Mutations in a minibinder directed at a molybdate transport regulator

The target was the molybdate transport system regulatory protein from Pseudomonadota, possibly a single domain of it: MPDHPHLVPRLRLKLGQDIALGPGKAQLLDAIAQGHSISAAAKSLGMSYRRAWLLVDTMNRCFKAPLVTTATGGRHGGGAQLSELGRQVLDLYQQYQQTVQACAELRALEQLLAPPTETNEQP

The starting design was a 93-residue minibinder: GEAEKQARLEAIYREAARVGAQVLALKDKIRKAKRPSKADKKKLRRLMRRLLALWEAYEELAGQTPEEEGERFPSTNDDVNRAYKRFLAEIQQ

Structure prediction before any mutation:
């Protein structure tokens, strides 16, 4: 079945040589916000715990303050949650995605793509 | 048997998650401290090494191999030591 053209927004926010934020990290922030656990977020995304932990560690290192904090003795559950800064970062990323999806110039670029290649075999 | 293997995998996963949370919390404590204690720094390195050991034990028992592009994953105690030193250098600037 042929694939149709579509926008694939891929923001990469860098700090030096580190990638502070990108689509995978943003998905992880969103999953942590909903599941309140790094391990649960990793499972929901099909991601190893090791990878999820390392992505969180990188984000917490790159921003002015940690984006993900771990609960110790909070509601008796323990786990992870977004900090105030983490919520702000996720919200800004999601707003950016909405802007890109509405961007006329990106749609115009999409219209300039060559048509999909078709195999014309006659029996 | 297979039930015992699954129970062991779950135990390792749970412990790795617990230790991983401790590492993140201790990094935050050290980052916020005006004068982080030598004891806290030493504990951080110890916990980071334990976390690596737990990741490796899980992957070996589960038969998993890491396949990741982009982010470099610590895979040896030398990698952990470099990550630890990098953290300390960053909080002192």
């Amino acid at each position: 079945m042929p694939d149709h053209p579509h926008l694939v927004p891929r923001l990469r926010l860098k700090l030096g040589q580190d990638i502070a934020l990108g689509p995978g990290k943003a998905q992880l922030l969103d999953a942590i916000a909903q599941g309140h656990s790094i391990s649960a977020a990793a499972k929901s995304l099909g991601m190893s715990y090791r990878r999820a932990w390392l992505l969180v560690d990188t984000m917490n290192r790159c921003f002015k303050a940690p984006l993900v904090t771990t609960a110790t003795g909070g509601r008796h559950g323990g786990g992870a949650q977004l900090s105030e800064l983490g919520r702000q970062v996720l919200d800004l990323y999601q707003q950016y995605q909405q802007t890109v999806q509405a961007c006329a110039e990106l749609r115009a670029l999409e219209q300039l793509l060559a048509p999909p290649t078709e195999t014309n075999e006659q029996p | 048997g297979e039930a015992e293997k699954q129970a062991r995998l779950e135990a390792i996963y749970r412990e790795a998650a617990r230790v991983g949370a401790q590492v993140l919390a201790l990094k935050d404590k050290i980052r916020k401290a005006k004068r982080p204690s030598k004891a806290d720094k030493k504990k951080l390195r110890r916990l980071m090494r334990r976390l690596l050991a737990l990741w490796e034990a899980y992957e070996e028992l589960a038969g998993q191999t890491p396949e990741e592009e982009g982010e470099r994953f610590p895979s040896t105690n030398d990698d952990v030591n470099r990550a630890y030193k990098r953290f300390l250098a960053e909080i002192q600037q």

The site centred on a target helix bearing aromatic Y49 and W53, nonpolar L54, and charged R50, R51, D57 and R61. Binder helix 1 ran across Y49 and W53, helix 2 met R50, W53 and L54, and the following loop and helix 3 reached target K25, R51, D18 and R61. Every structure and outcome described here was computed, and none rests on a binding measurement. Each mutant was made from the best design so far, called the reference, and compared with it. All mutations were in the binder.

Y13A, in helix 1, scored below the reference. The tyrosine had rested against target S39, K43 and Y49, and the alanine mutant could not be placed reliably on the target. A methyl group was probably too small to cover that surface.

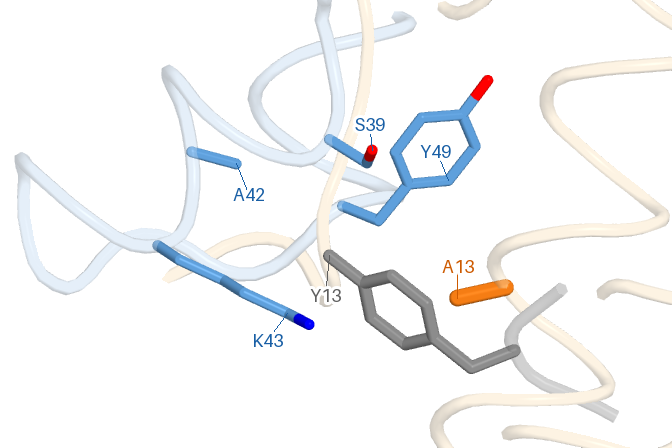
Y13A laid onto the reference pose, with the old side chain in gray, the new one in orange, and target S39, A42, K43 and Y49 in blue. In every panel, a dashed line is a polar contact in that particular model; only those that persist from model to model count as bonds in the text.

E69D, in the loop, scored above the reference and was carried forward. Glutamate had only grazed target R51, whereas aspartate formed a salt bridge with it, although binder F73 lost contact with target R50. The shorter side chain may have held the same negative charge in a better position.

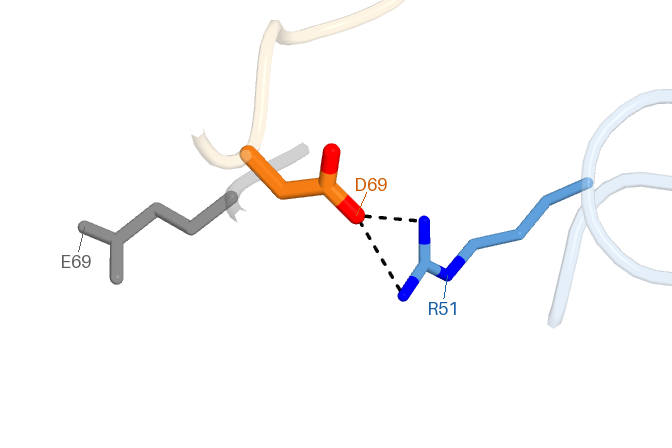
E69D beside target R51.

With E90P, in helix 3, the design scored far below the reference. The glutamate had lain against target R61, and no dependable pose emerged with proline. Proline lacks both the charge that complements arginine and the backbone amide hydrogen that supports a helix, so either loss could have contributed.

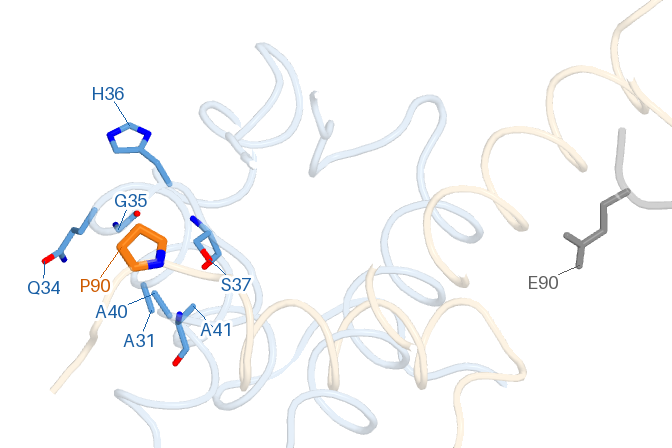
E90P overlaid on the reference pose, with target Q34, H36 and S37 among the residues drawn.

The helix 2 mutant W55Y scored far below the reference. Tryptophan had spanned target R50, W53 and L54, while tyrosine left the binder's placement uncertain. A smaller ring with a polar hydroxyl was apparently a poor substitute in this arrangement of the interface.

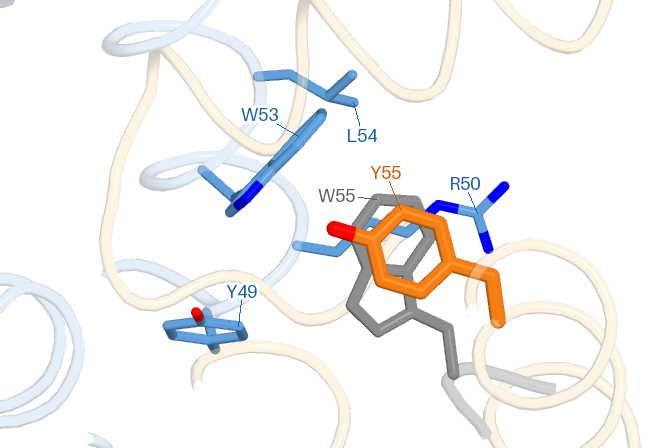
W55Y on the reference pose, with target Y49, R50, W53 and L54.

Y13W+Y84F, in helices 1 and 3, scored far below the reference. Binder Y13 had touched target S39 and Y49, whereas binder Y84 had no consistent partner, and the mutant gave no convincing complex. The larger indole may have crowded position 13, but its effect was not separated from the loss of the hydroxyl at 84.

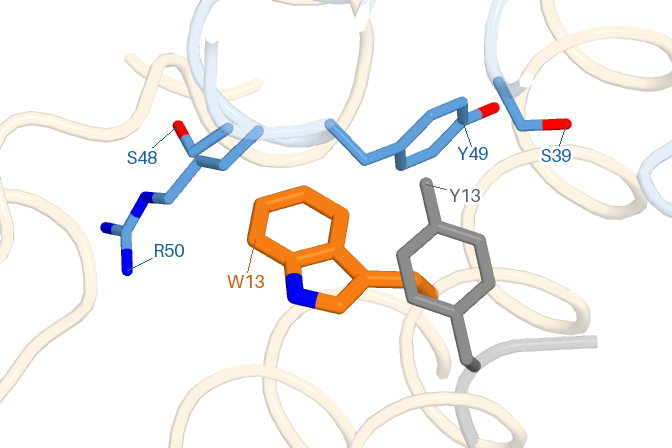
Y13W from Y13W+Y84F, laid onto the reference pose near target S39, S48, Y49 and R50.

R86Y, in helix 3, produced a score far below the reference. Arginine had formed a salt bridge with target D18 while lying against the like-charged target R61. Tyrosine gave no reliable pose, suggesting that the salt bridge mattered more than any relief from repulsion.

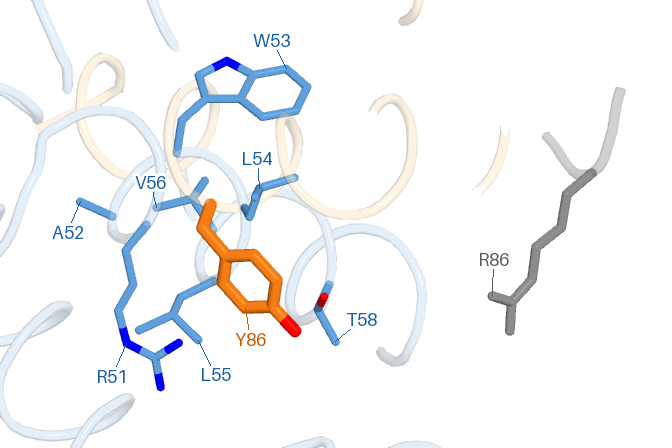
R86Y on the reference pose, with target R51, W53, L54 and T58.

The pair Y13W+A83G scored far below the reference. Binder Y13 had contacted target S39 and Y49, binder A83 in helix 3 had made no lasting contact, and the mutant's pose was unresolved. Tryptophan at 13 was again a suspect, though glycine could also have loosened its helix.

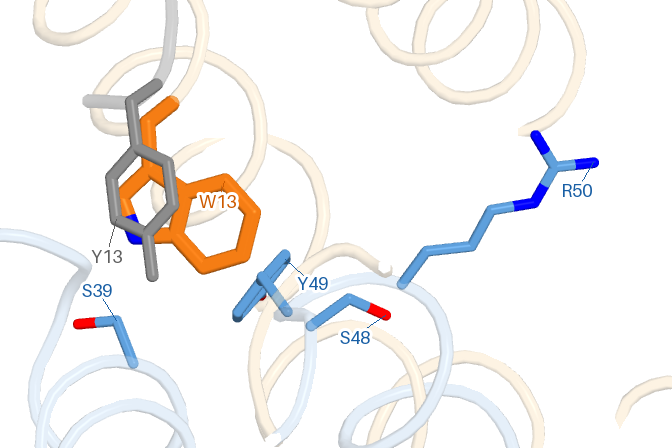
Y13W from Y13W+A83G, overlaid on the reference pose with target S39, S48, Y49 and R50.

R86V scored far below the reference. Valine could neither pair with target D18 nor match arginine's reach along target R61, and the complex could not be modelled with confidence. As with tyrosine, the missing charge was a plausible cause, and valine is also a weak helix former.

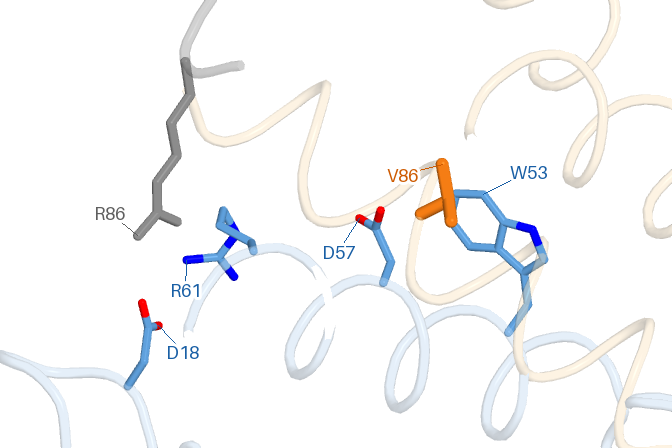
R86V on the reference pose, with target D18, W53, D57 and R61.

For A17Y, in helix 1, the score fell far below the reference. Alanine had sat against target Y49 and hydrogen-bonded to it through the backbone. No trustworthy pose was found with tyrosine, probably because so close an approach left little room for a ring.

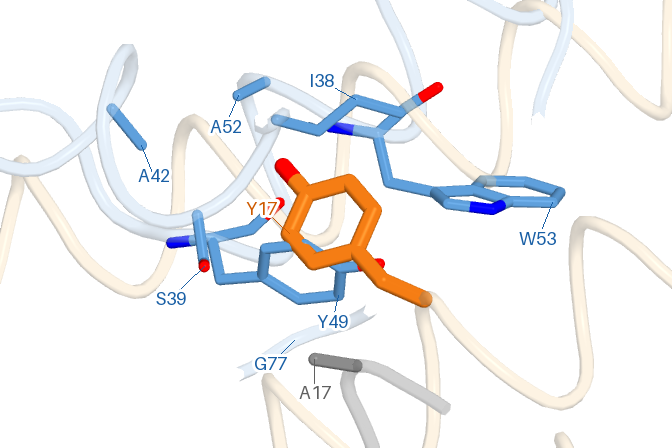
A17Y laid onto the reference pose among target I38, S39, Y49 and W53.

G20F+L24E, both in helix 1, scored far below the reference. The glycine backbone had hydrogen-bonded to target W53, and the leucine had fitted among target W53, V56, D57 and T70. The mutant had no well-defined placement. Bulk beside W53 or negative charge beside D57 could each have been responsible.

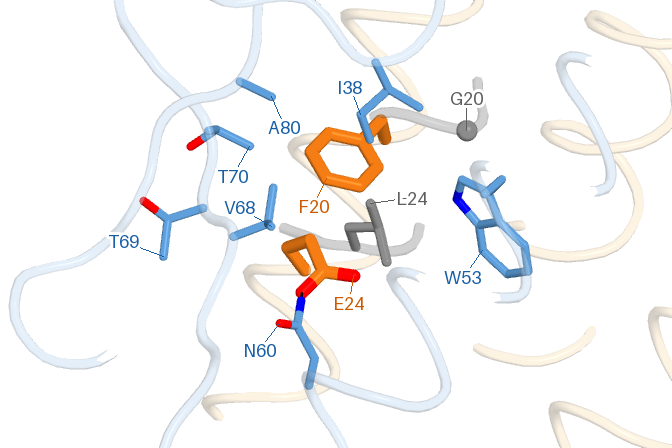
G20F+L24E with target I38, W53, N60 and T70.

The single mutant L24V scored far below the reference. Leucine's contacts with target W53, V56, D57 and T70 gave way to an uncertain pose. Valine is also nonpolar but is shorter and branches nearer the backbone, so reach and shape seemed to matter here.

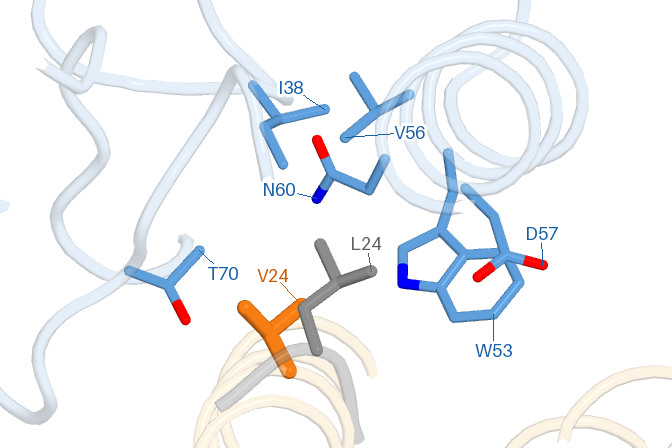
L24V on the reference pose, with target W53, V56, D57 and T70.

W55Q+P74D, in helices 2 and 3, scored above the reference and replaced it. The binder shifted, and glutamine lay against target Y49 and R50, where tryptophan had covered R50, W53 and L54. Proline had touched target L54 and made a backbone hydrogen bond to R50; aspartate instead formed a salt bridge with target R12 and touched P23. Binder A16 and E71 gained backbone hydrogen bonds to target Y49 and R10, respectively. Against this, helix 1 lost contacts with target T70, binder A17 left target Y49, and binder D79 approached the like-charged target D18. The new polar contacts may have outweighed these costs, but neither mutation was tested alone.

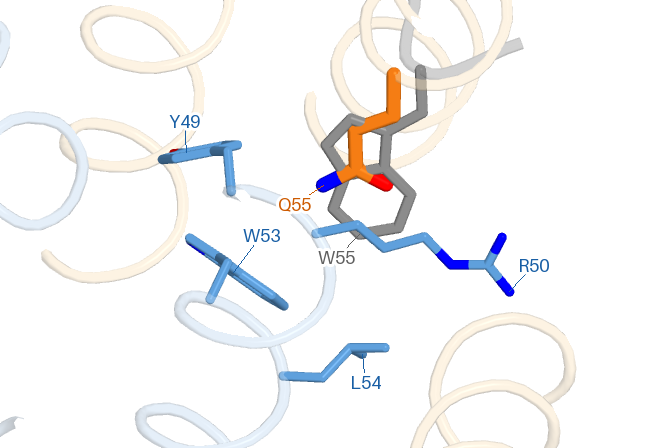
W55Q from W55Q+P74D, with target Y49, R50, W53 and L54.

In helix 3, T76Y+R86L scored far below the reference. Threonine had only brushed target R51, and tyrosine hydrogen-bonded to the backbone of target G24. Leucine lost arginine's salt bridge to target D18 and scarcely reached R61. The binder moved, giving up hydrogen bonds from its Y13, E71 and R82 to target S39, R10 and Q17. This agreed with the other uncharged replacements at 86, although T76Y may have contributed.

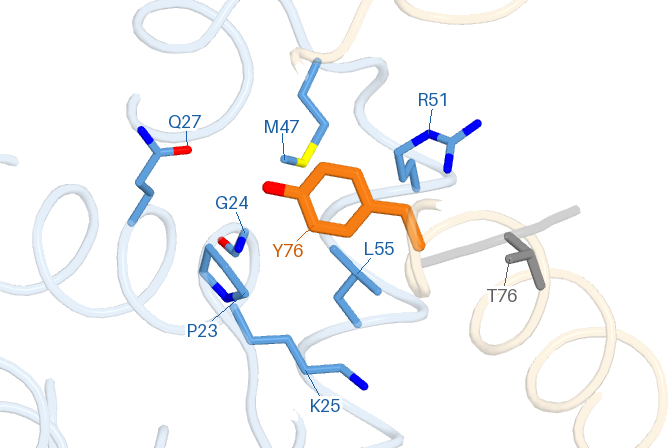
T76Y from T76Y+R86L, with target P23, G24, K25 and R51.

D79V+A83D, also in helix 3, scored far below the reference. Binder D79 had paired with target K25 despite the nearby target D18, and binder A83 had come to rest on target L54. The mutant could not be positioned reliably. Removing a salt bridge and placing a charge against leucine were both plausible penalties.

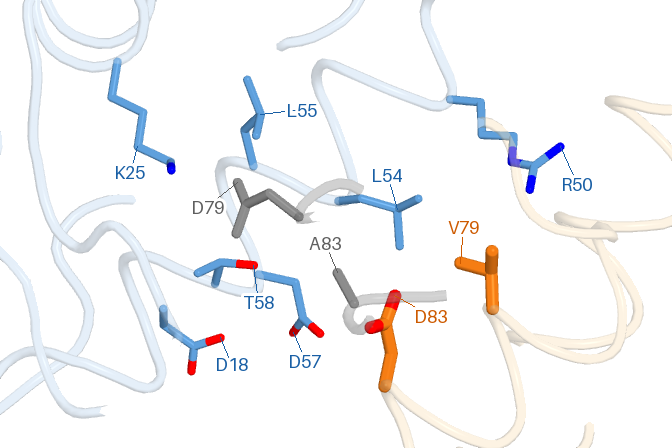
D79V+A83D overlaid on the reference pose, with target D18, K25, L54 and L55.

The loop mutant F73H scored above the reference and was kept. Phenylalanine had leaned on target M47, whereas histidine lay against target R10 and hydrogen-bonded to it. Binder S75 and Y84 gained hydrogen bonds to target R12 and R50, and binder A17 returned to target Y49. The backbone bonds from binder A16 and E71 were lost, as was the contact of binder F87 with target L54. A ring able to accept a hydrogen bond probably suited this arginine-bearing target loop.

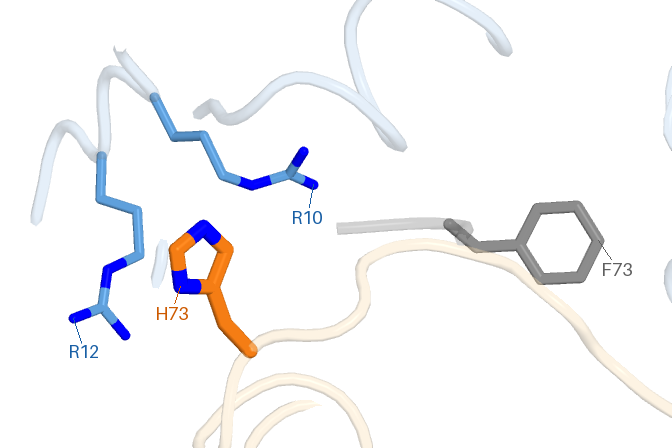
F73H with target R10 and R12, the earlier binder laid onto the new pose.

Q55F scored above the reference and took its place. Glutamine had by then contacted only target R50, while phenylalanine reached Y49, R50 and W53. Binder A21 and L24 regained target T70, although A21 left target G78 and binder Y84 lost its hydrogen bond to target R50. The nonpolar ring seemed to fill this aromatic patch better. Tyrosine had been tried before the binder shifted, so its poor showing could reflect either its hydroxyl or the different surroundings.

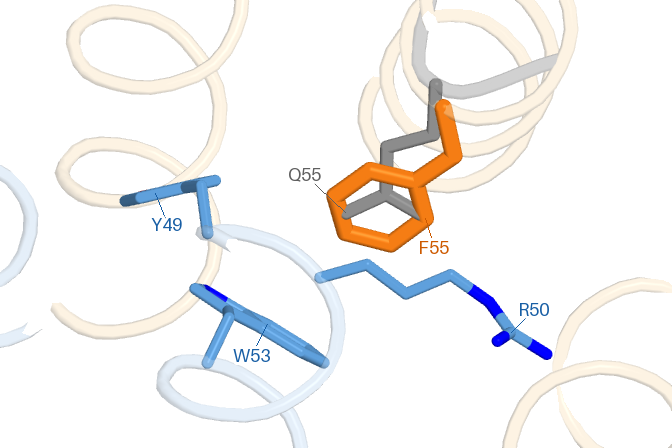
Q55F with target Y49, R50 and W53.

F87S, in helix 3, scored about level with the reference and was not adopted. Phenylalanine had covered target W53 and L54, which serine hardly reached. Binder M48 and V80 picked up contacts with those two residues, perhaps compensating, while binder E67 and Y84 lost their packing against target M47 and R50.

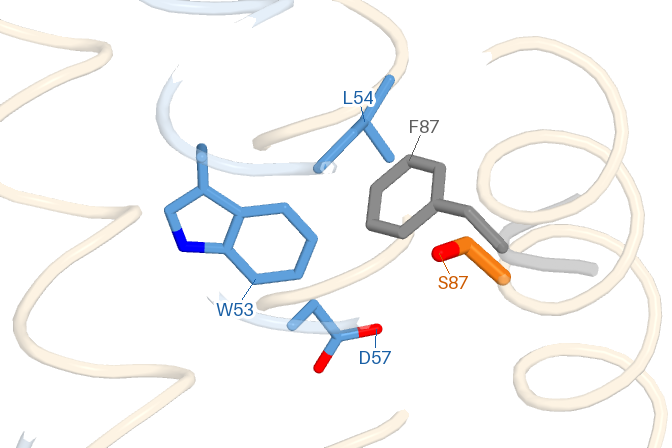
F87S with target W53, L54 and D57.

R14N+R86D, in helices 1 and 3, left the score essentially unchanged, and the reference stood. Binder R14 had only skimmed target H76, and asparagine found no steady partner. At 86, aspartate reversed arginine's relationships, forming a salt bridge with target R61 while lying near the like-charged target D18. Binder Y13 lost its hydrogen bond to target S39 and binder D79 its bridge to target K25, while binder T76 gained a backbone bond to target R51. Position 86 thus appeared to accept either charge, though R86D was not tested alone.

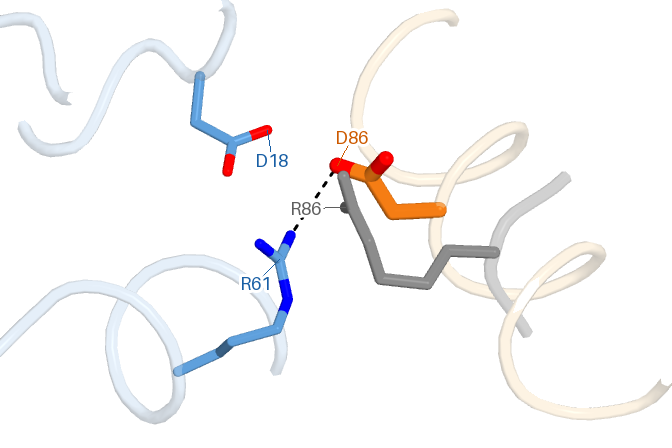
R86D from R14N+R86D, with target D18 and R61.

The best design was the Q55F mutant, which carried W55F+E69D+F73H+P74D relative to the start. It scored far above the starting design, and its interface was predicted with confidence: GEAEKQARLEAIYREAARVGAQVLALKDKIRKAKRPSKADKKKLRRLMRRLLALFEAYEELAGQTPEEDGERHDSTNDDVNRAYKRFLAEIQQ

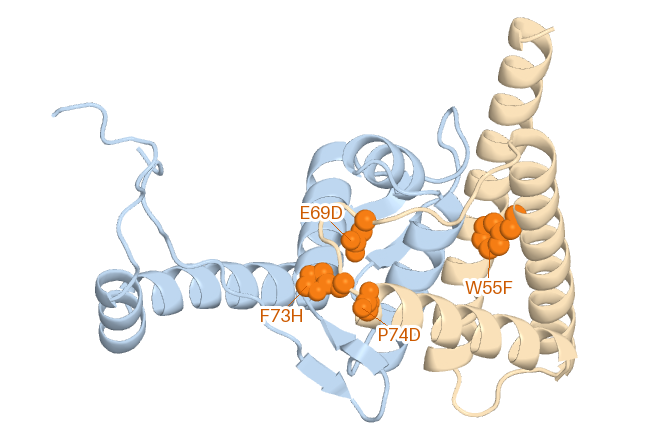
The final complex, with the target in pale blue, the binder in pale orange, and the side chains of W55F+E69D+F73H+P74D as orange spheres.

Overall, the predictions favored a close nonpolar fit around target Y49, W53 and L54. On the binder this meant tyrosine at 13, small residues at 17 and probably 20, leucine at 24 and, in the final pose, phenylalanine at 55, while the ring at 87 was dispensable. Around that core they favored charge pairing, with binder K27, E59, E71 and D79 meeting target D57, R50, R10 and K25, and a charged residue at 86 between target D18 and R61. Aspartate at 69, histidine at 73 and, as part of a pair, aspartate at 74 each came with an improvement and met a target arginine when introduced, although those contacts were not evident in the final model. The predictions disfavored shortening binder residues 13 or 24, adding bulk where helix 1 approached the target, leaving 86 uncharged, placing proline at 90, and moving the negative charge from 79 to 83.